# Mutating a minibinder against an HTH cro/C1-type domain-containing protein

The target is an HTH cro/C1-type domain-containing protein.

Target sequence: MDIQFSRYDTVDYLQTEEDMVAYLDAVMEDGDPALIAAALGDIARARNLSRLAREVGMSRQGLDKALSGKGNPSLATVLKVAKALGLRLAFQTARQG

Starting binder sequence: SYITVEVEIDTSDGEPLVGIFKVEDFKVVVMVTKDKKDPKLMVLKIVVRNKNNRTVKRIEITFKPGGIYRAKFTIDKKANQ

The predicted pose of the binder on its target:
Amino acid sequence: MDIQFSRYDTVDYLQTEEDMVAYLDAVMEDGDPALIAAALGDIARARNLSRLAREVGMSRQGLDKALSGKGNPSLATVLKVAKALGLRLAFQTARQG
Amino acid sequence: SYITVEVEIDTSDGEPLVGIFKVEDFKVVVMVTKDKKDPKLMVLKIVVRNKNNRTVKRIEITFKPGGIYRAKFTIDKKANQ
């Protein structure tokens, strides 16, 4: 029997691009904007939050707050963060599953 | 054979949260949001993806926040096929 630790440290589990995609895909299926922003924040922290803030043109604290799940980042901010992470947003037709 | 997983979530602040962890080759995404029908309740959503990023299990539980919430579930090891 394998019992997983209940206090998760998400950053430790975002080791590969496949991990980041799996995380974002799951959160995007739910569609809650707060969770999407928080998930991007976790990925930003796993990479380099200070570098990403410079690339986006924000303070480190400002970006951290925007991507905390309690902020409301603009679409422009989301697109800049995605680009800085080496990701591109794409639209697909909605499908079940 | 099965893997038993327990997720422990501190819901004391009643705020949404999201996270990911791995067990063996499975990726487990945990999402907690406010219930859309009753704002006093929260919804725990768990999505389990296998090594090929296919969803092999979804769990949705509505619960009352306030303290440590624990959810237990299993993953079939053969779901990595």

All structures and outcomes here are computed predictions, and none has been checked by experiment.

## 1. G19A and F21Y

On binder strand 2, G19 hydrogen-bonds through its backbone to target Y23, and F21 lies against target Y8 and Y13. What happens when G19A adds a methyl and F21Y a hydroxyl?

The design ranks far worse than the start, which remains the current lead. A19 loses the hydrogen bond and only grazes target T10 and Y23. Y21 meets target F5, D9 and Y13 and bonds to the backbone of S6. The methyl may obstruct a close approach, though either mutation could be responsible.

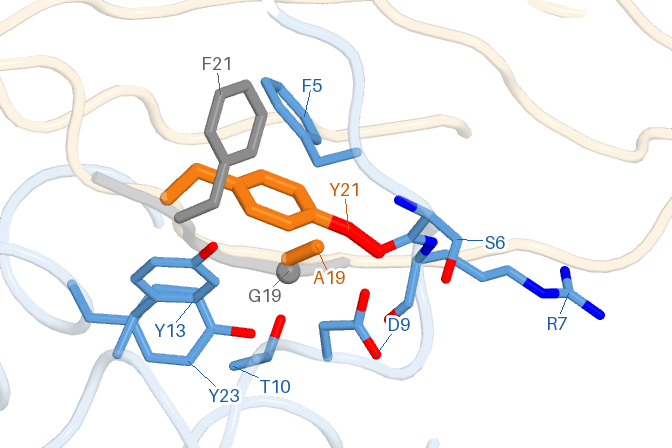
G19A and F21Y, with old side chains gray, new ones orange, and target residues including F5, Y13 and Y23 blue. Dashes in these pictures mark polar contacts in a single prediction; the discussion ignores those that don't recur across predictions.

## 2. T4K and F21L

Binder T4, on strand 1, skims the target's N-terminus. How does T4K fare alongside F21L, which removes the ring beside target Y8 and Y13?

Predicted affinity is much lower. K4 hardly reaches target M1, while L21 keeps target Y13 but exchanges Y8 for I3 and F5. A flat ring may suit these tyrosines better, but this step does not isolate it.

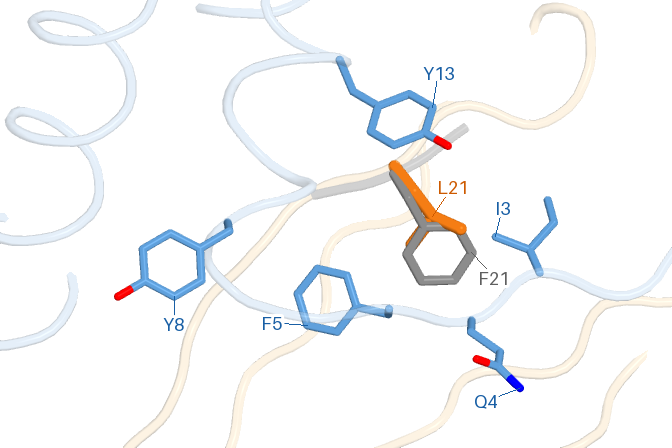
F21L among target I3, F5, Y8 and Y13.

## 3. E8A and M31S

Binder E8, on strand 1, touches target S6, and M31, on strand 3, spans target A26, V27, D30 and L35. What comes of shortening both with E8A and M31S?

By the model, binding becomes far less likely. A8 makes a backbone hydrogen bond with target F5, but S31 retains only a faint contact with target L35. Small, polar serine probably leaves a largely hydrophobic patch uncovered.

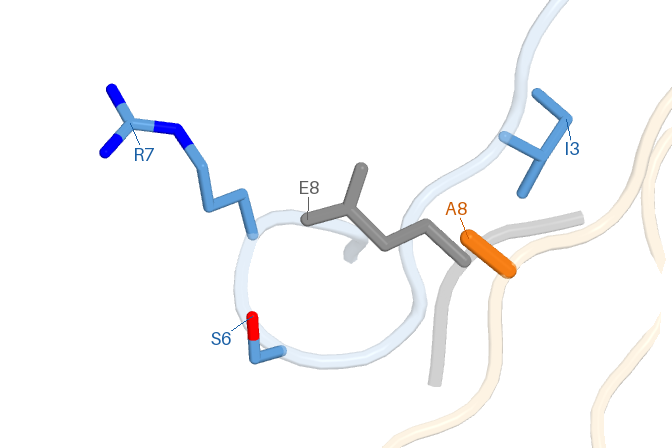
E8A beside target I3, S6 and R7.

## 4. G19Q and R58M

Binder G19 bonds to target Y23, and R58, on strand 5, forms a salt bridge with target E29. What if G19Q adds bulk while R58M removes the charge?

This variant ranks far worse, and the model cannot place it reliably on the target. Crowding at position 19 and the missing charge are both plausible causes, with no contacts available to decide.

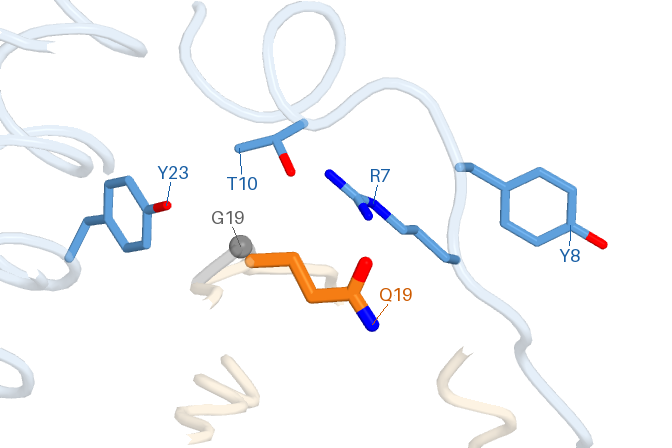
G19Q with target R7, Y8, T10 and Y23.

## 5. F21T and M31L

Binder F21 faces target Y8 and Y13, and M31 covers target A26, V27, D30 and L35. How do F21T and M31L affect the design?

Predicted affinity drops sharply. T21 contacts target I3, F5 and Y13, L31 reaches only target V27 and L35, and binder R49 loses its salt bridge to target D25. Reduced coverage at either site could explain the drop.

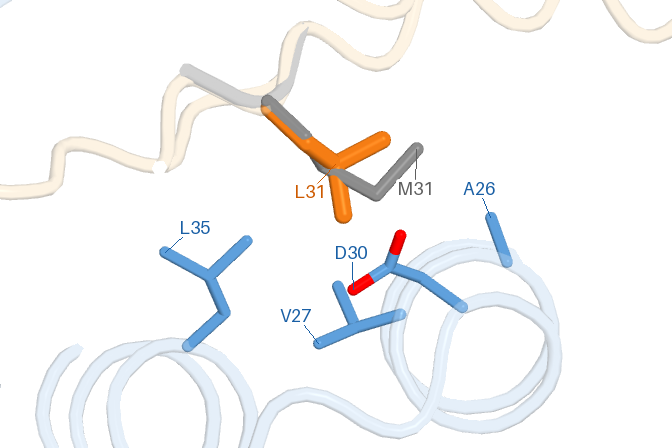
M31L against target A26, V27, D30 and L35.

## 6. N53E

N53, in a binder loop, lightly brushes target E18 and A22. Does N53E matter at such a peripheral spot?

It does: the design ranks worse. The new carboxylate sits near target E18, so repulsion between like charges is the likely reason. Even a residue making little contact can feel its neighbours' charge.

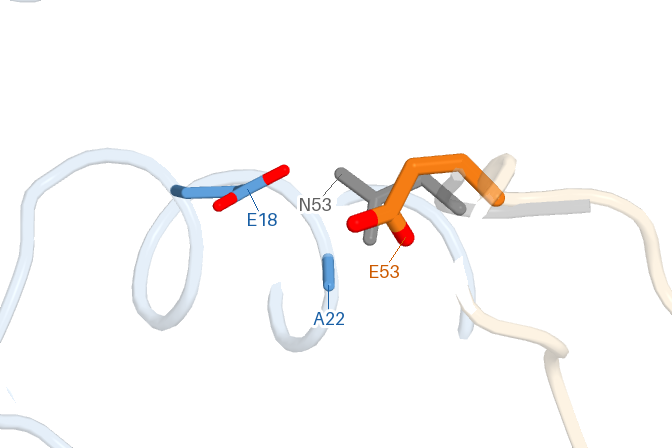
N53E near target E18 and A22.

## 7. T4R and E15R

Binder T4 grazes target M1 through Q4, and binder loop residue E15 just reaches target K70. What do T4R and E15R bring?

The model finds this design less likely to bind. R4 forms a salt bridge with target D2, but R15 presses a positive charge against target K70. That repulsion may outweigh the new bridge.

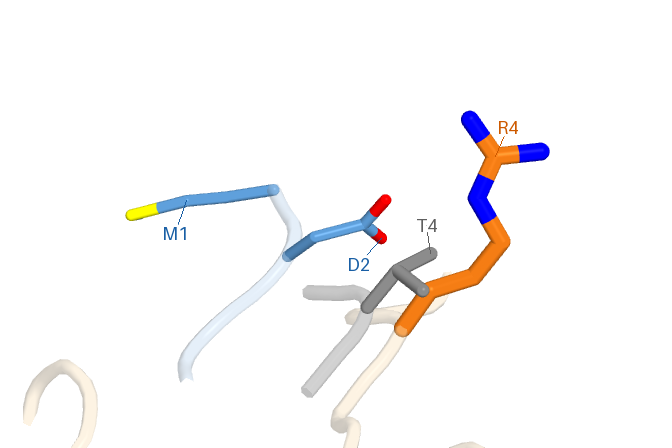
T4R beside target M1 and D2.

## 8. I3V

Binder I3, on strand 1, has no lasting contact with the target. What follows when I3V trims it by a carbon?

The ranking is essentially unchanged, and the starting design stays the current lead. Valine makes no stable contact either, and presumably suits the strand as well as isoleucine does, both being beta-branched.

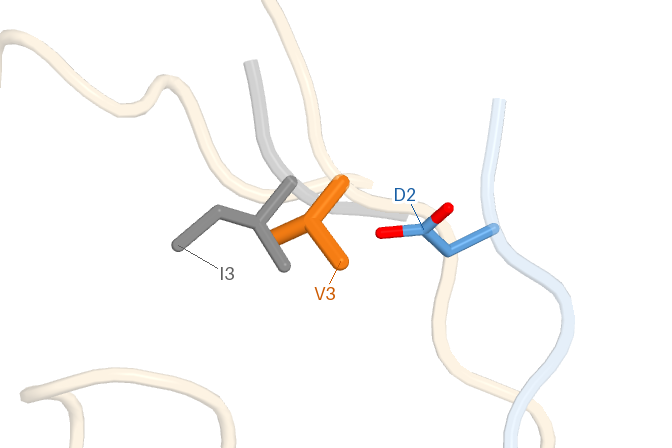
I3V with target D2.

## 9. K27R

Binder K27, on strand 3, sits at the fringe of target E18, D19 and A22. Does K27R make a difference when the charge stays the same?

Predicted affinity is higher, and this becomes the current lead. R27 rests against target E18 and D19, forming a salt bridge with D19, while binder N53 gains a hydrogen bond to target D25. Arginine's reach and broad guanidinium group probably engage this acidic helix better than lysine can.

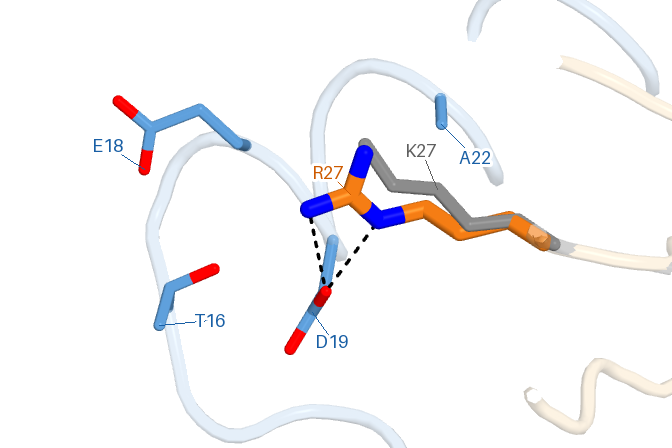
K27R among target T16, E18, D19 and A22.

## 10. G19A and K22L

On binder strand 2, G19 bonds to target Y23, while K22 touches target Y13 and pairs with target D19. With R27 in place, how do G19A and K22L fare?

They rank worse than the current lead. A19 again forfeits the hydrogen bond, L22 keeps target Y13 but cannot form the salt bridge, and binder N53 loses its bond to target D25. These missing polar interactions may explain the decline, with neither mutation singled out.

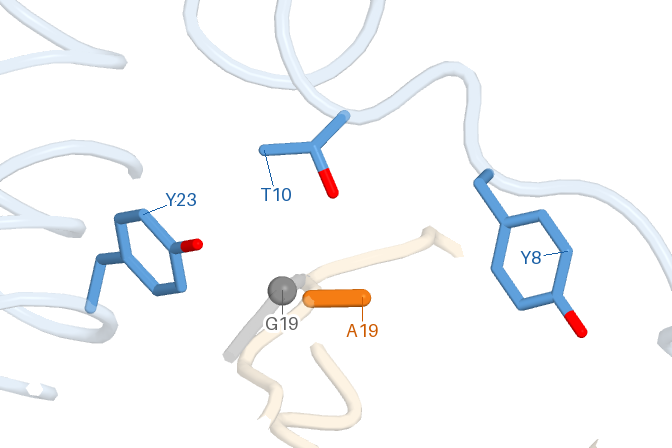
G19A near target Y8, T10 and Y23.

## 11. V29L and N53I

Binder V29, on strand 3, nestles against target Y23 and A26, and N53 touches target A22 and bonds to D25. What is the effect of V29L with N53I?

Modelled affinity falls a long way. L29 additionally reaches target V27, but binder G19 loses its bond to target Y23, and I53 merely skims A22. Leucine may wedge the surfaces apart, and isoleucine cannot replace asparagine's side-chain hydrogen bonding.

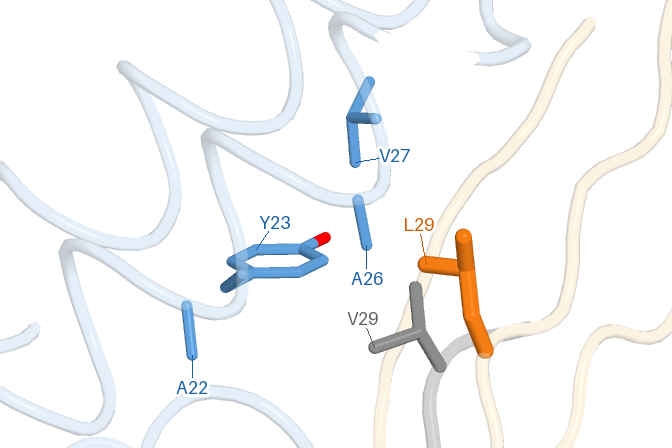
V29L facing target A22, Y23, A26 and V27.

## 12. I20E and K45L

Binder I20, on strand 2, contacts target L14 and Y23 and bonds through its backbone to T10. Binder K45, on strand 4, forms a salt bridge with target D30. Where do I20E and K45L take the design?

It becomes far less likely to bind, by the model, which finds no dependable arrangement for the complex. Burying a carboxylate among hydrophobic groups is probably costly, and removing the partner of target D30 may add to the cost.

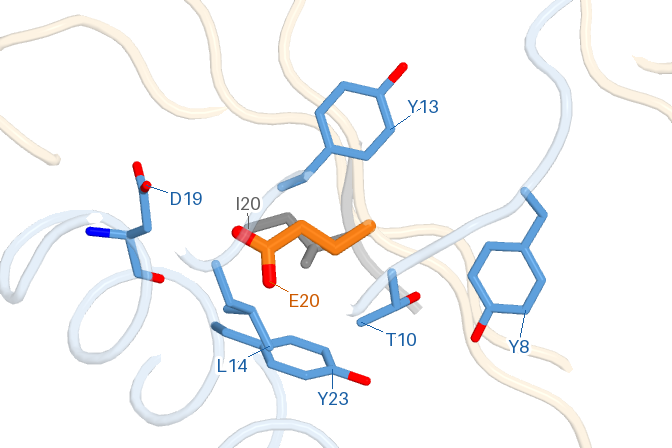
I20E laid onto the earlier design's pose, with target T10, Y13, L14, D19 and Y23.

## 13. E6L and R27P

Binder E6, on strand 1, grazes target Q4 and F5, while R27 engages target E18 and D19. What do E6L and R27P do together?

The result ranks much worse. L6 makes backbone hydrogen bonds with target M1 and I3, but P27 touches only target A22. Proline removes the salt bridge and may distort the strand, making it the likelier cause.

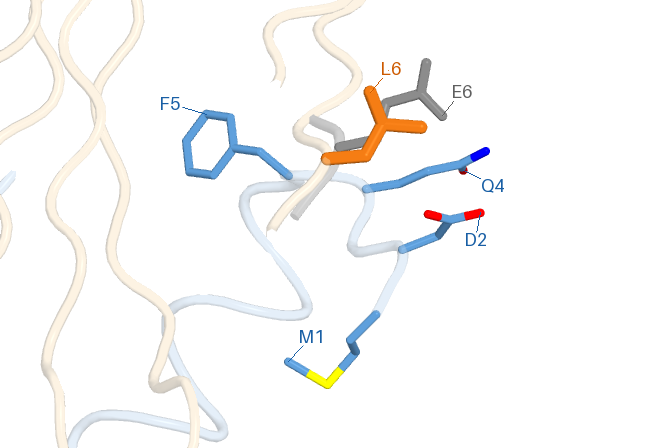
E6L alongside target M1, D2, Q4 and F5.

## 14. V5E and I20F

Binder V5, on strand 1, makes no persistent target contact, whereas I20 lies against target L14 and Y23. How does the design respond to V5E and I20F?

It ranks better, and both mutations join the current lead. F20 keeps those contacts and the backbone bond to target T10, and extends to target Y13 and D19. The binder shifts: its K22 now hydrogen-bonds to target Q15 and its N53 to the backbone of target E18, while G19 loses its bond to target Y23. Since E5 also lacks steady contact, fuller packing by the ring is the likely explanation, though it is not tested alone.

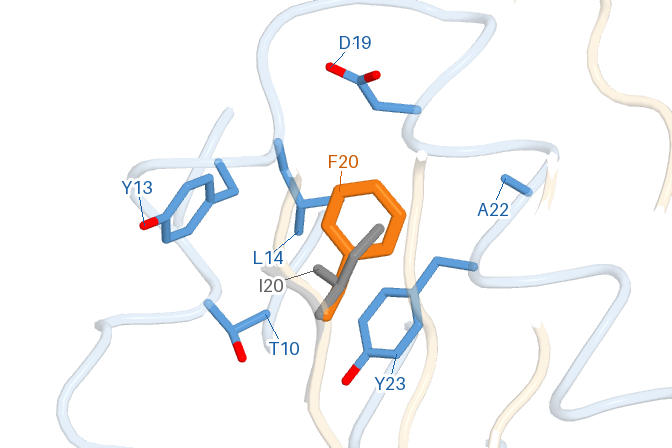
I20F among target T10, Y13, L14, D19 and Y23.

## 15. L17F

Binder L17, also on strand 2, leans on target Q4. What does a ring do here, with L17F?

Predicted affinity stays about level, so the mutation is not kept. F17 leaves Q4 and only brushes target R7 and L35, apparently finding no pocket to fill.

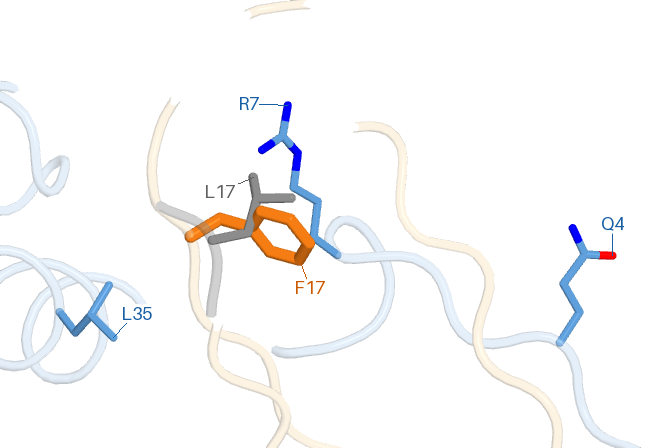
L17F near target Q4, R7 and L35.

## 16. L17F and M31I

Binder L17 touches target Q4, and M31 stretches across target A26, V27, D30 and L35. What if L17F comes with M31I?

The design ranks about the same, leaving the current lead in place. F17 settles against target R7, and I31 keeps target V27 and D30. Binder T33 parts from target D32 and L35, while binder V18 gains target V27 and binder F21 gains target F5. Gains and losses may roughly cancel.

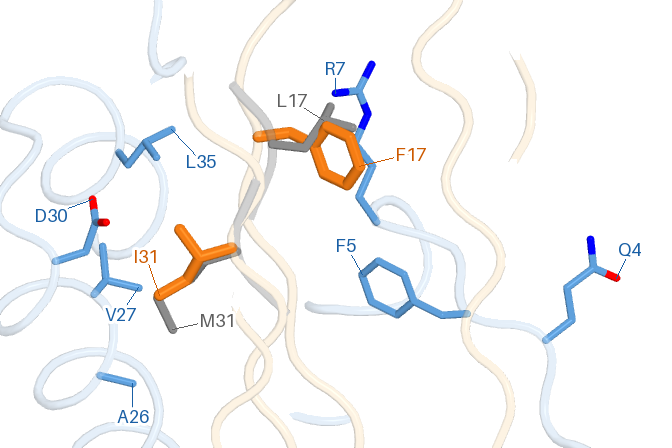
L17F and M31I with target Q4, R7, V27, D30 and L35.

## 17. I9V and V18A

Binder I9, on strand 1, meets target F5, and V18, on strand 2, meets target Y23, L35 and A38. How does shrinking both through I9V and V18A turn out?

By the model, binding is about as likely as before, and neither mutation is retained. V9 loses its contact, but A18 still touches target Y23 and L35, and binder P16 picks up target A34. The trimmed carbons seem to contribute little overall.

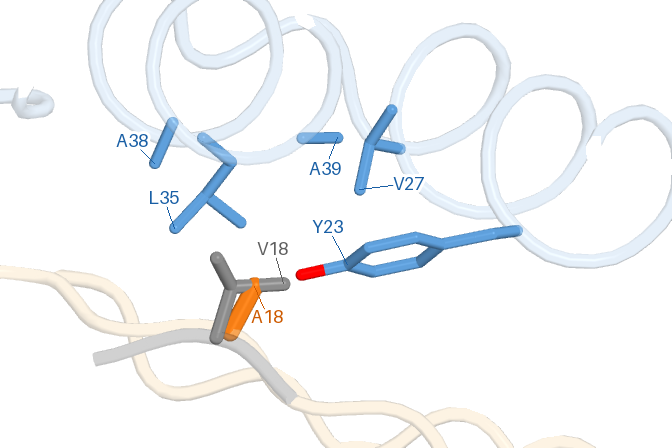
V18A facing target Y23, L35 and A38.

## 18. M31I

With binder M31 covering target A26, V27, D30 and L35, what does M31I do on its own?

The ranking hardly moves, and the current lead stands. I31 holds target A26, V27 and D30. Binder T33 again loses its contacts, but binder P16 now reaches target L35. Isoleucine evidently covers enough of this patch to substitute for methionine.

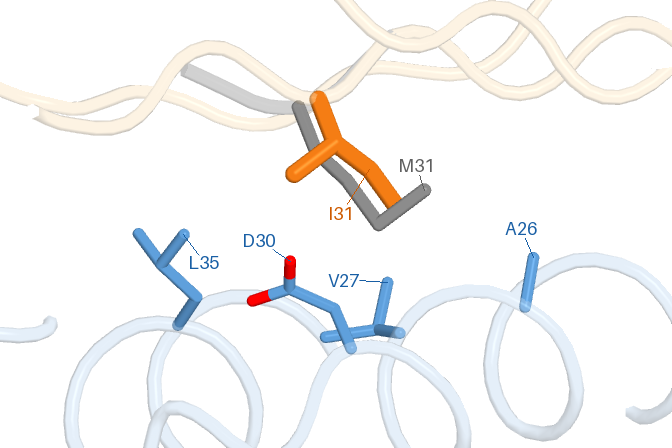
M31I against target A26, V27, D30 and L35.

## What the target wants

The best design comes from step 14, carries V5E, I20F and K27R, and ranks far better than the start.

Final binder sequence: SYITEEVEIDTSDGEPLVGFFKVEDFRVVVMVTKDKKDPKLMVLKIVVRNKNNRTVKRIEITFKPGGIYRAKFTIDKKANQ

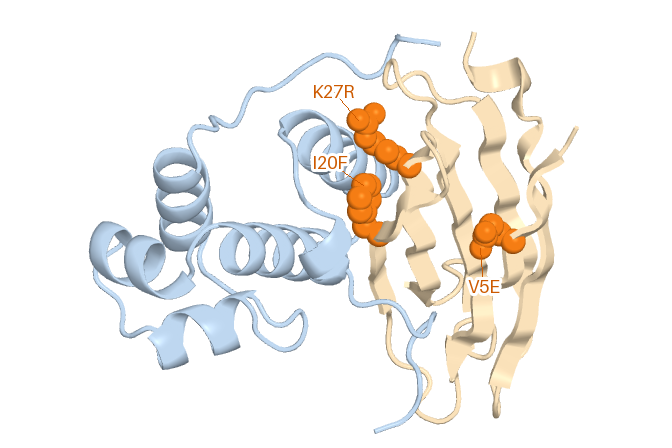
The final complex, with the target pale blue, the binder pale orange, and side chains that differ from the start as orange spheres.

The predictions favor a binder sheet with a hydrophobic centre on strands 2 and 3. An aromatic ring at binder position 20 appears to suit target Y13, L14 and Y23. Binder position 31 accepts methionine or isoleucine over target A26 and V27. Glycine at 19, phenylalanine at 21 and valine at 29 are worth keeping, although their replacements all come paired with other mutations. The best design lacks the G19 hydrogen bond, so small size may be what matters there.

Around this centre, the predictions favor positive charges facing the target's acidic helix. Arginine at binder position 27 has the clearest support and shares target D19 with binder K22. Binder R49, R58 and K45 pair with target D25, E29 and D30 respectively, and a neutral hydrogen-bonding residue fits binder position 53. Binder positions 3, 9, 17 and 18 tolerate the hydrophobic substitutions tried.

The model argues against an acid at binder position 53. Less directly, it disfavors a charge at 20, a small polar residue at 31, proline at 27, a positive charge beside target K70, and hydrophobic replacements for the salt-bridging residues. New bonds to the target's N-terminal tail do not rescue the designs that gain them.